# Minibinder variants against a bacterial methyltransferase DNA-binding domain protein

Target sequence: MTDLDTLIRRAWPVLREAIRMGRTVTYTELAGRGGPPLNRRHLHRQLLIPLSARCRRAGLPDLSSLVVRKDTGQPGGGWHAMEPGAGPDPDRAWAEALERCLAFEWPREVPPALLGEGDGD

Starting minibinder, 69 residues: MIVGDYDVAVFRQANPDIYLGRVRRRGSTRPADINYLKYNARRDRITVVAGKRLSPRVQRAIKELARRL

Predicted starting complex, target first:
Amino acid sequence: MTDLDTLIRRAWPVLREAIRMGRTVTYTELAGRGGPPLNRRHLHRQLLIPLSARCRRAGLPDLSSLVVRKDTGQPGGGWHAMEPGAGPDPDRAWAEALERCLAFEWPREVPPALLGEGDGD
Amino acid sequence: MIVGDYDVAVFRQANPDIYLGRVRRRGSTRPADINYLKYNARRDRITVVAGKRLSPRVQRAIKELARRL
């Protein structure tokens, strides 16, 4: 089982470059650009859901909002499950989360707050 | 870009044929006054992500901004 910190570190360069360009990435691009080589379902369960939780815990914008399906330009249906506070309008919650990610000033390196080193969460 | 009572911005997506438009009423900070529209340039189609569809003039502005990206 690949640990979450390793997956986050592999995903970070892809996600950060997308933010710098002001755009989203597809699941396939994330896996194919040196990120975690996982299909969409595994990316969702092993990376995106727990990453979303870590962002929320750290008070950071939800980086999982950056990852979308190619055909729709929106996340797969499971994104609603990752955002427990989405309420009755989950598509708005997604769009707002994406905007916060794109506007936030991210460091070059993976934010230490997203790595669970030494705590096991 | 200002279009009547609205401030229109467009964001690029991973798929170059799909754009997210944010349309905010000028001077408003209320979340309910922000509308998100998706523009599928391949199909020349606007769909509502959140809020209202808005006028054809606003929809045309979204398409124009997308073409500039």
């Amino acid at each position: 089982m690949t640990d979450l910190d390793t997956l986050i570190r592999r995903a970070w360069p892809v996600l950060r470059e997308a933010i710098r360009m002001g755009r989203t990435v597809t699941y396939t691009e994330l896996a194919g650009r040196g990120g975690p080589p996982l299909n969409r379902r595994h990316l969702h369960r092993q990376l995106l859901i727990p990453l979303s939780a870590r962002c929320r815990r750290a008070g950071l914008p939800d980086l999982s909002s950056l990852v979308v399906r190619k055909d729709t330009g929106q996340p797969g249906g499971g994104w609603h499950a990752m955002e427990p506070g989405a309420g009755p309008d989950p598509d708005r919650a997604w769009a707002e989360a994406l905007e916060r990610c794109l506007a936030f000033e991210w460091p070059r390196e993976v934010p230490p707050a997203l790595l669970g080193e030494g705590d096991g969460d | 870009m200002i279009v009547g009572d609205y401030d229109v911005a467009v964001f690029r997506q991973a798929n170059p044929d799909i754009y997210l438009g944010r349309v905010r009423r000028r001077g408003s900070t209320r979340p309910a006054d922000i509308n998100y529209l998706k523009y599928n340039a391949r199909r020349d189609r606007i769909t509502v992500v959140a809020g209202k569809r808005l006028s054809p003039r606003v929809q045309r502005a979204i398409k124009e901004l997308a073409r500039r990206l």

The target was a bacterial methylated-DNA-[protein]-cysteine S-methyltransferase DNA binding domain-containing protein. The site combined two target loops, around T24 and from K70 to Q74, with a helical face bearing D91, R92, W94, E96, E99 and L102. In the starting design, the binder's Q13 to N15 loop lay against the target loops, while its strands presented F11, R22, Y36 and V49 to the helix.

All structures and effects on binding described here were computed, and none was tested by experiment. Each design was made from the best design so far and compared with it.

## The contacts at target R92 and T24

The paired edits P31S/I34V were predicted to be advantageous, and both were carried forward. Binder position 31, in a loop, and position 34, on strand 4, hydrogen-bonded to target R92 through their backbones before and after the change. Serine is more flexible than proline and valine is smaller than isoleucine, so the segment may have settled more comfortably, but neither edit could be credited alone.

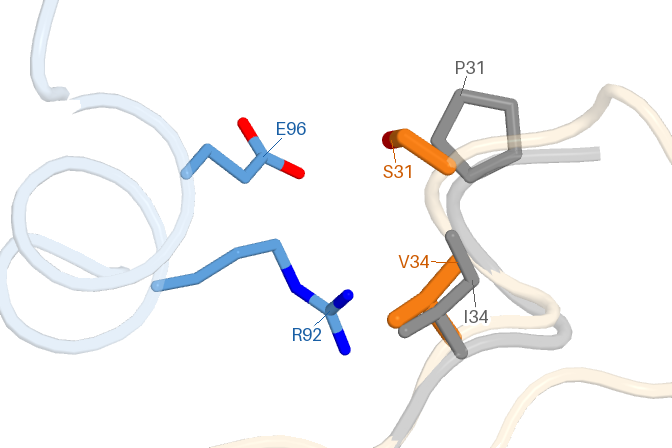
P31S/I34V near target R92 and E96, with old side chains in gray, new ones in orange and target residues in blue. Here and below, any dashes link polar atoms that lie close in one sampled model; the description keeps to bonds found in a majority of the models.

With A14R, computed binding went down sharply. The binder's loop alanine had rested against target V25 and T26 while its backbone hydrogen-bonded to T24. The arginine variant could not be placed reliably on the target. A long, charged side chain probably found too little room where the backbone approached so closely, and alanine stayed.

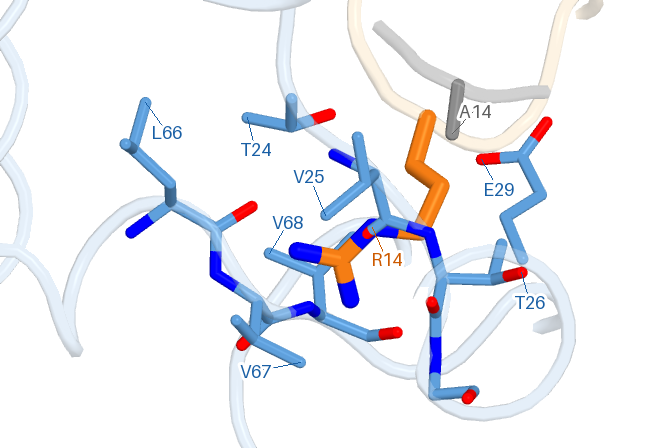
A14R laid onto the earlier design's pose, near target T24, V25, T26 and their neighbors.

V34Q made the design less likely to bind, by the model, and was not kept. The backbone hydrogen bond from binder position 34 to target R92 survived, so the contacts did not explain the decline. One possibility is that valine, whose branched side chain favors strands, supported the local structure better than flexible glutamine.

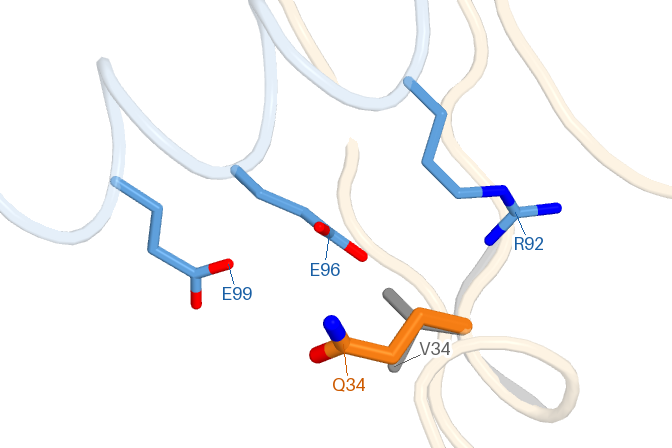
V34Q with target R92, E96 and E99.

## The target's acidic helix and neighboring loops

V49G was predicted to be severely damaging. In the best design so far, this valine on binder strand 5 lay against target D91; with glycine, no dependable arrangement of the complex emerged. Removing the side chain takes away packing surface and loosens the backbone, and either effect could have mattered.

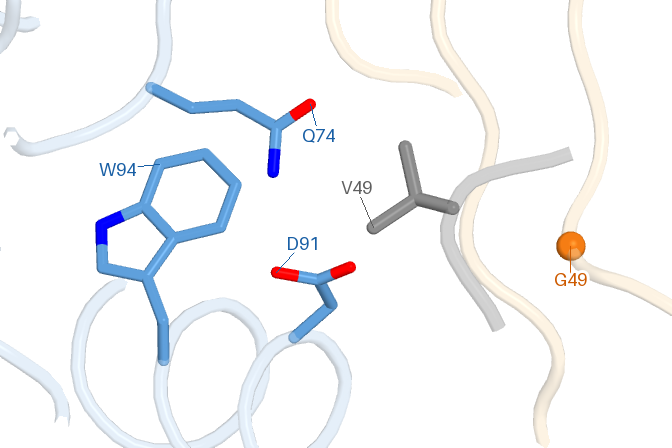
V49G laid onto the earlier design's pose, with target Q74, D91 and W94.

R22H sent computed binding steeply down. From binder strand 3, arginine had packed against target E99 and formed a salt bridge with it, whereas the histidine variant's position on the target was uncertain. Histidine is shorter and mostly uncharged at neutral pH, so it probably lacked both the reach and the charge for that pairing.

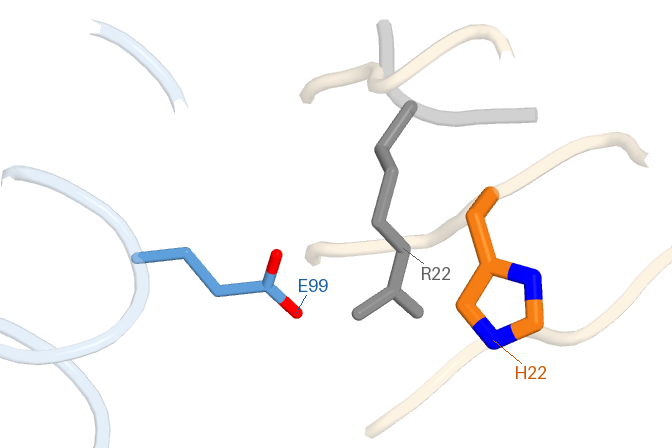
R22H beside target E99.

After N15D, the design was less likely to bind, by the model. The binder's loop asparagine had leaned on target K70 and hydrogen-bonded to its backbone, and the variant gave no trustworthy complex. An acid beside a lysine can look attractive, but aspartate cannot donate a hydrogen bond as asparagine's amide can. That donor may have been what the target backbone needed.

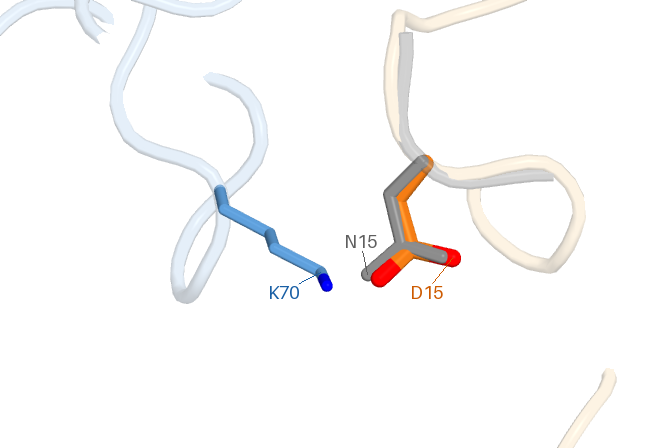
N15D beside target K70.

The combination A14R/L20V was predicted to be highly damaging. Binder A14 had sat against target T24, V25 and T26, and binder L20, on strand 3, against target W94. The model could not position the edited binder with confidence. Because A14R alone had already caused a large drop, the effect of shortening L20 remained unknown.

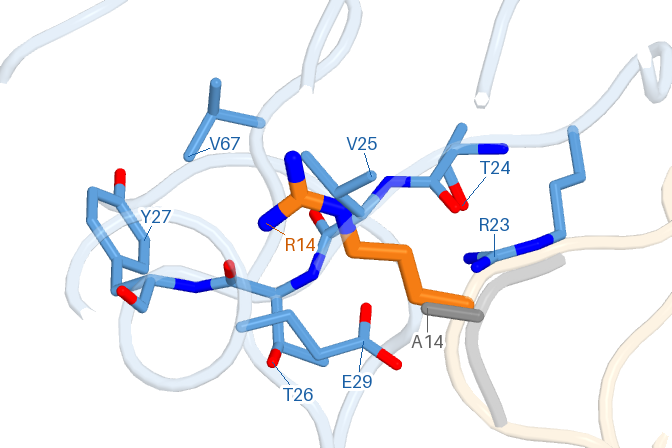
A14R from A14R/L20V laid onto the earlier design's pose, near target R23, T24, V25 and T26.

## Around target R92 and away from the contact surface

Computed binding went down with V34D. The binder kept its backbone hydrogen bond from position 34 to target R92 and gained another from the backbone of A32, but the new carboxylate lay close to target E99. Repulsion between the acids may have contributed. Since neutral glutamine had also fared worse, a preference for a nonpolar, strand-favoring residue would fit both results, and valine remained.

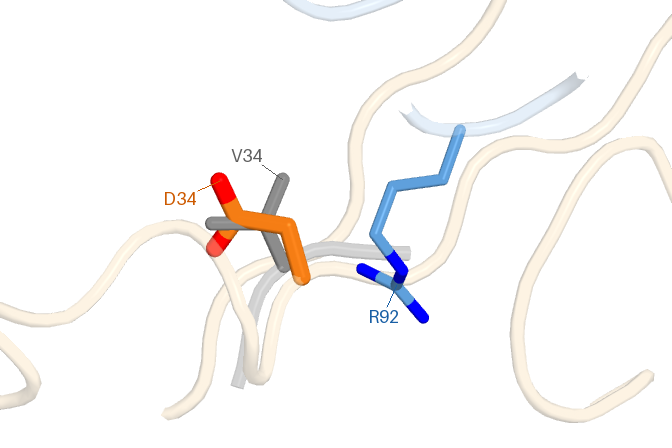
V34D beside target R92.

L54V made the design more likely to bind, by the model, and joined P31S/I34V in the best design so far. Neither leucine nor valine at this binder loop position made a persistent contact with the target. The gain may have come indirectly, through the binder's own shape, but the contacts offered no explanation.

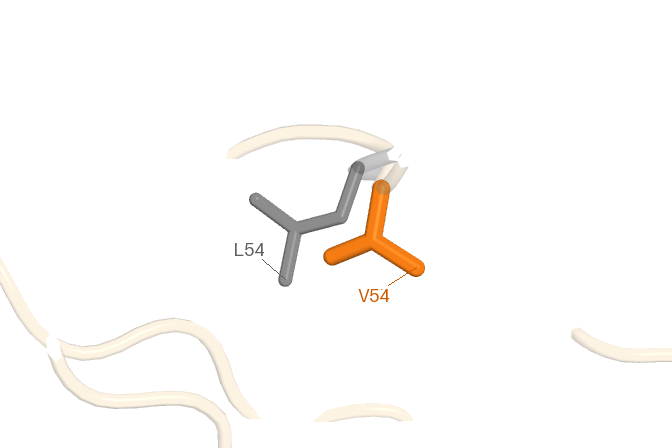
L54V, with no target residue near enough to be drawn.

A32S was predicted to be tolerated, leaving computed binding essentially unchanged. The binder's loop alanine had only grazed target R92, and serine made no lasting contact, which suggested that this side chain contributed little to the interface. The edit was not carried forward.

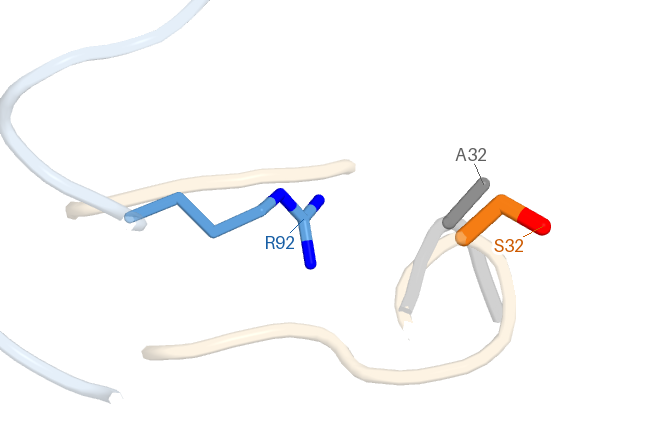
A32S near target R92.

## Target R23 to V25, and E99 on the helix

With A14S/R22M, the design was far less likely to bind, by the model. Binder A14 had fitted against target T24 and V25, and binder R22 had paired with target E99; the variant had no reliable placement. Methionine is long but cannot form a salt bridge, while serine adds a polar group to a close contact. Either could have been responsible, so this design did not show whether serine alone would fit.

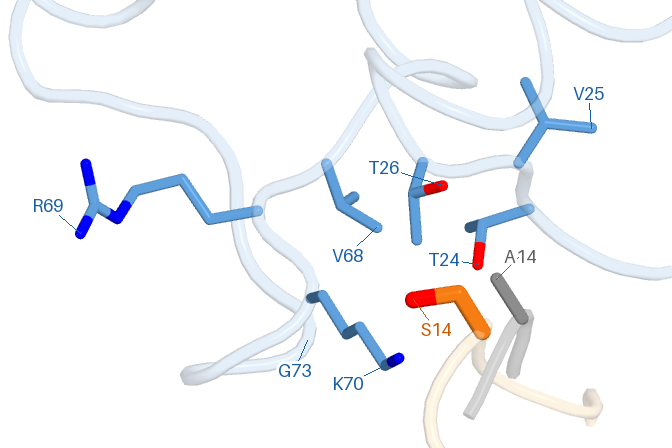
A14S from A14S/R22M, with target residues including T24, V25, T26 and K70.

R12K/R24P was predicted to be damaging. On binder strand 2, R12 had packed against target R23, whereas lysine only brushed target G22, R23 and T24. On strand 3, binder R24's faint contact with target E99 disappeared with proline. Binder F11 also lost its packing against E99, and binder S31 lost a hydrogen bond to target E96. Proline lacks the backbone NH used in strand pairing and might have distorted the sheet, though the two edits were not separated.

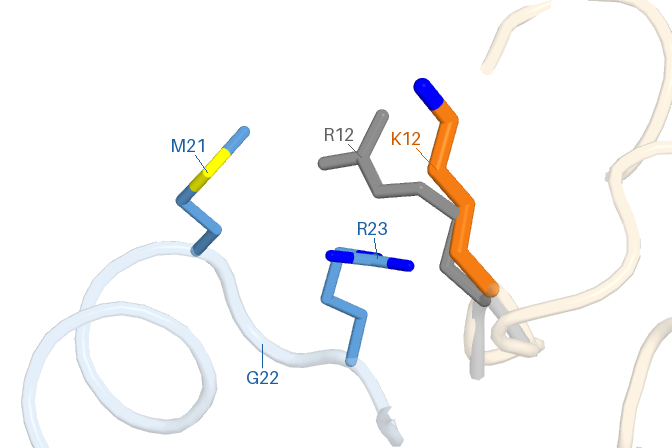
R12K from R12K/R24P, with target M21, G22 and R23.

## The target loop from K70 to G73

With I18L, computed binding went up substantially, and the edit was carried forward. Isoleucine on binder strand 3 had merely skimmed target K70, D71, T72 and G73, whereas leucine packed against T72. The two side chains have the same size and similar hydrophobicity, but leucine branches farther from the backbone. Its shape probably matched this loop better.

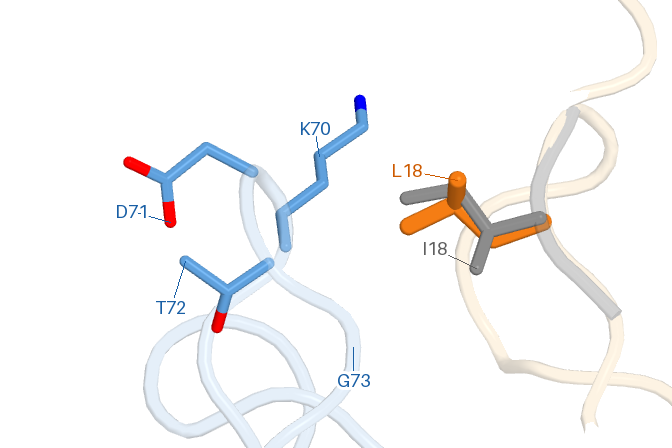
I18L with target K70, D71, T72 and G73.

N15W left the design much less likely to bind, by the model. Tryptophan in the binder loop still lay against target K70, but the hydrogen bond to that residue's backbone was gone. Added packing between binder V49 and target D91 did not compensate. Together with N15D, this suggested that the position needed a compact hydrogen-bond donor more than extra surface.

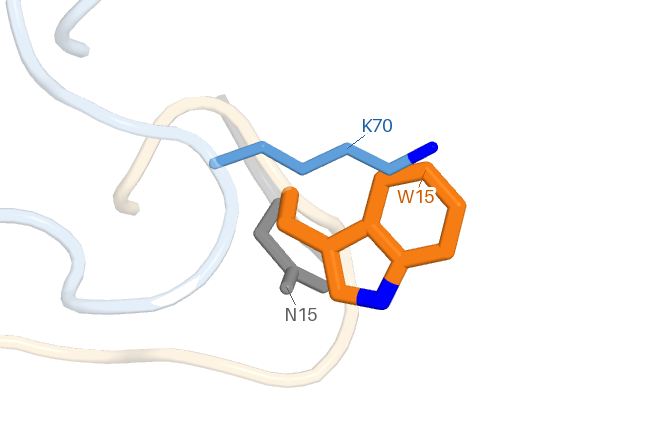
N15W beside target K70.

## Target E99 and L102, with the T24 loop

R22W was predicted to be strongly damaging. The binder's tryptophan covered target E99 and L102 but gave up arginine's salt bridge. Elsewhere, binder R24 gained a salt bridge to target E99, binder S31 packed against target E96, and binder K38 hydrogen-bonded to target Q74. Meanwhile, binder F11 lost its packing against target E99, and binder Q13 lost its hydrogen bond to target T24. The new contacts apparently could not replace the arrangement that R22 supported.

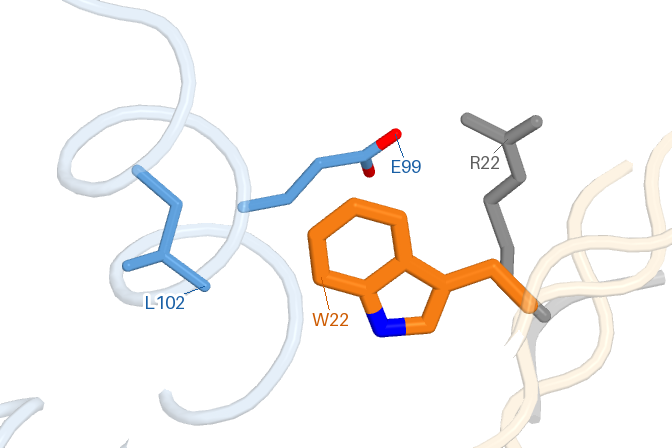
R22W with target E99 and L102.

Computed binding went far down with F11E/A14F. F11, on binder strand 2, had rested on target E99 and L102, and binder A14 had met target T24 and V25. The variant yielded no convincing complex. Glutamate would bring negative charge toward E99, and phenylalanine could crowd the T24 loop as arginine may have done, but their separate effects were unknown.

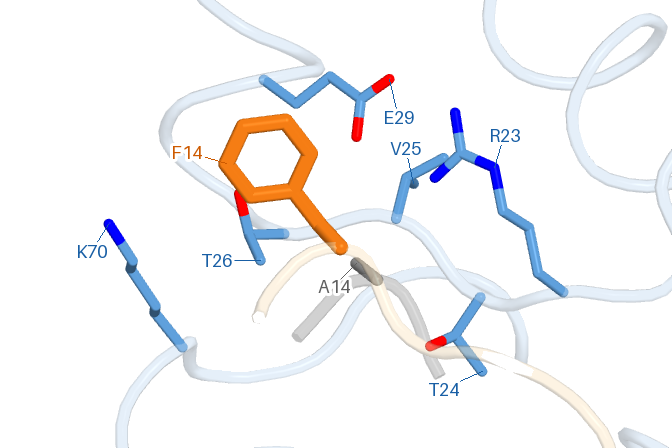
A14F from F11E/A14F, with target R23, T24, V25, T26, E29 and K70.

## The whole interface

The best design overall carried I18L/P31S/I34V/L54V. By the model, it was far more likely to bind than the starting design, and its interface was predicted with confidence.

Its sequence: MIVGDYDVAVFRQANPDLYLGRVRRRGSTRSADVNYLKYNARRDRITVVAGKRVSPRVQRAIKELARRL

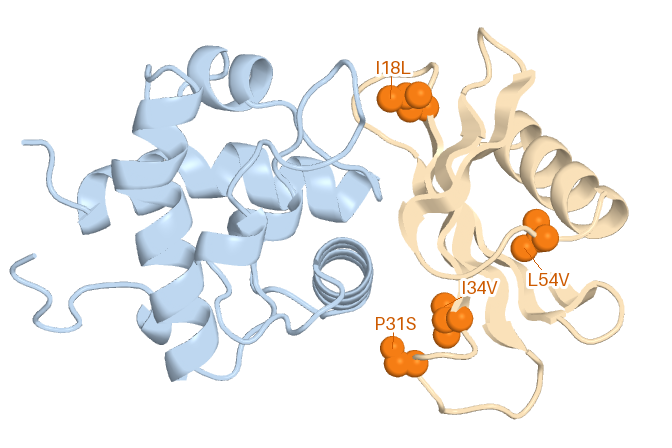
The whole final complex, with the target in pale blue, the binder in pale orange and side chains that differ from the start as orange spheres.

Against the target loops, the predictions favored a close fit with well-placed hydrogen bonds. That meant a small alanine at binder position 14 beside target T24 and V25, asparagine's amide at 15 for the backbone of target K70, and leucine at 18 against target T72. Binder R12, Q13 and K38 added contacts on this side, although none was varied alone.

Along the target helix, the predictions favored a long, positive arginine at binder position 22 for target E99, a nonpolar valine at 49 near target D91 and W94, and valine over glutamine or aspartate at 34, whose backbone bonded to target R92. Binder F11, L20, S31, Y36 and A50 completed this face, with their individual requirements unresolved. Away from the target, valine was preferred to leucine at binder position 54.

The changes to avoid in the binder, according to the predictions, were bulk at 14 or 15, an acid at 15 or 34, glycine at 49 and loss of the positive charge at 22, even when the replacement offered more packing surface.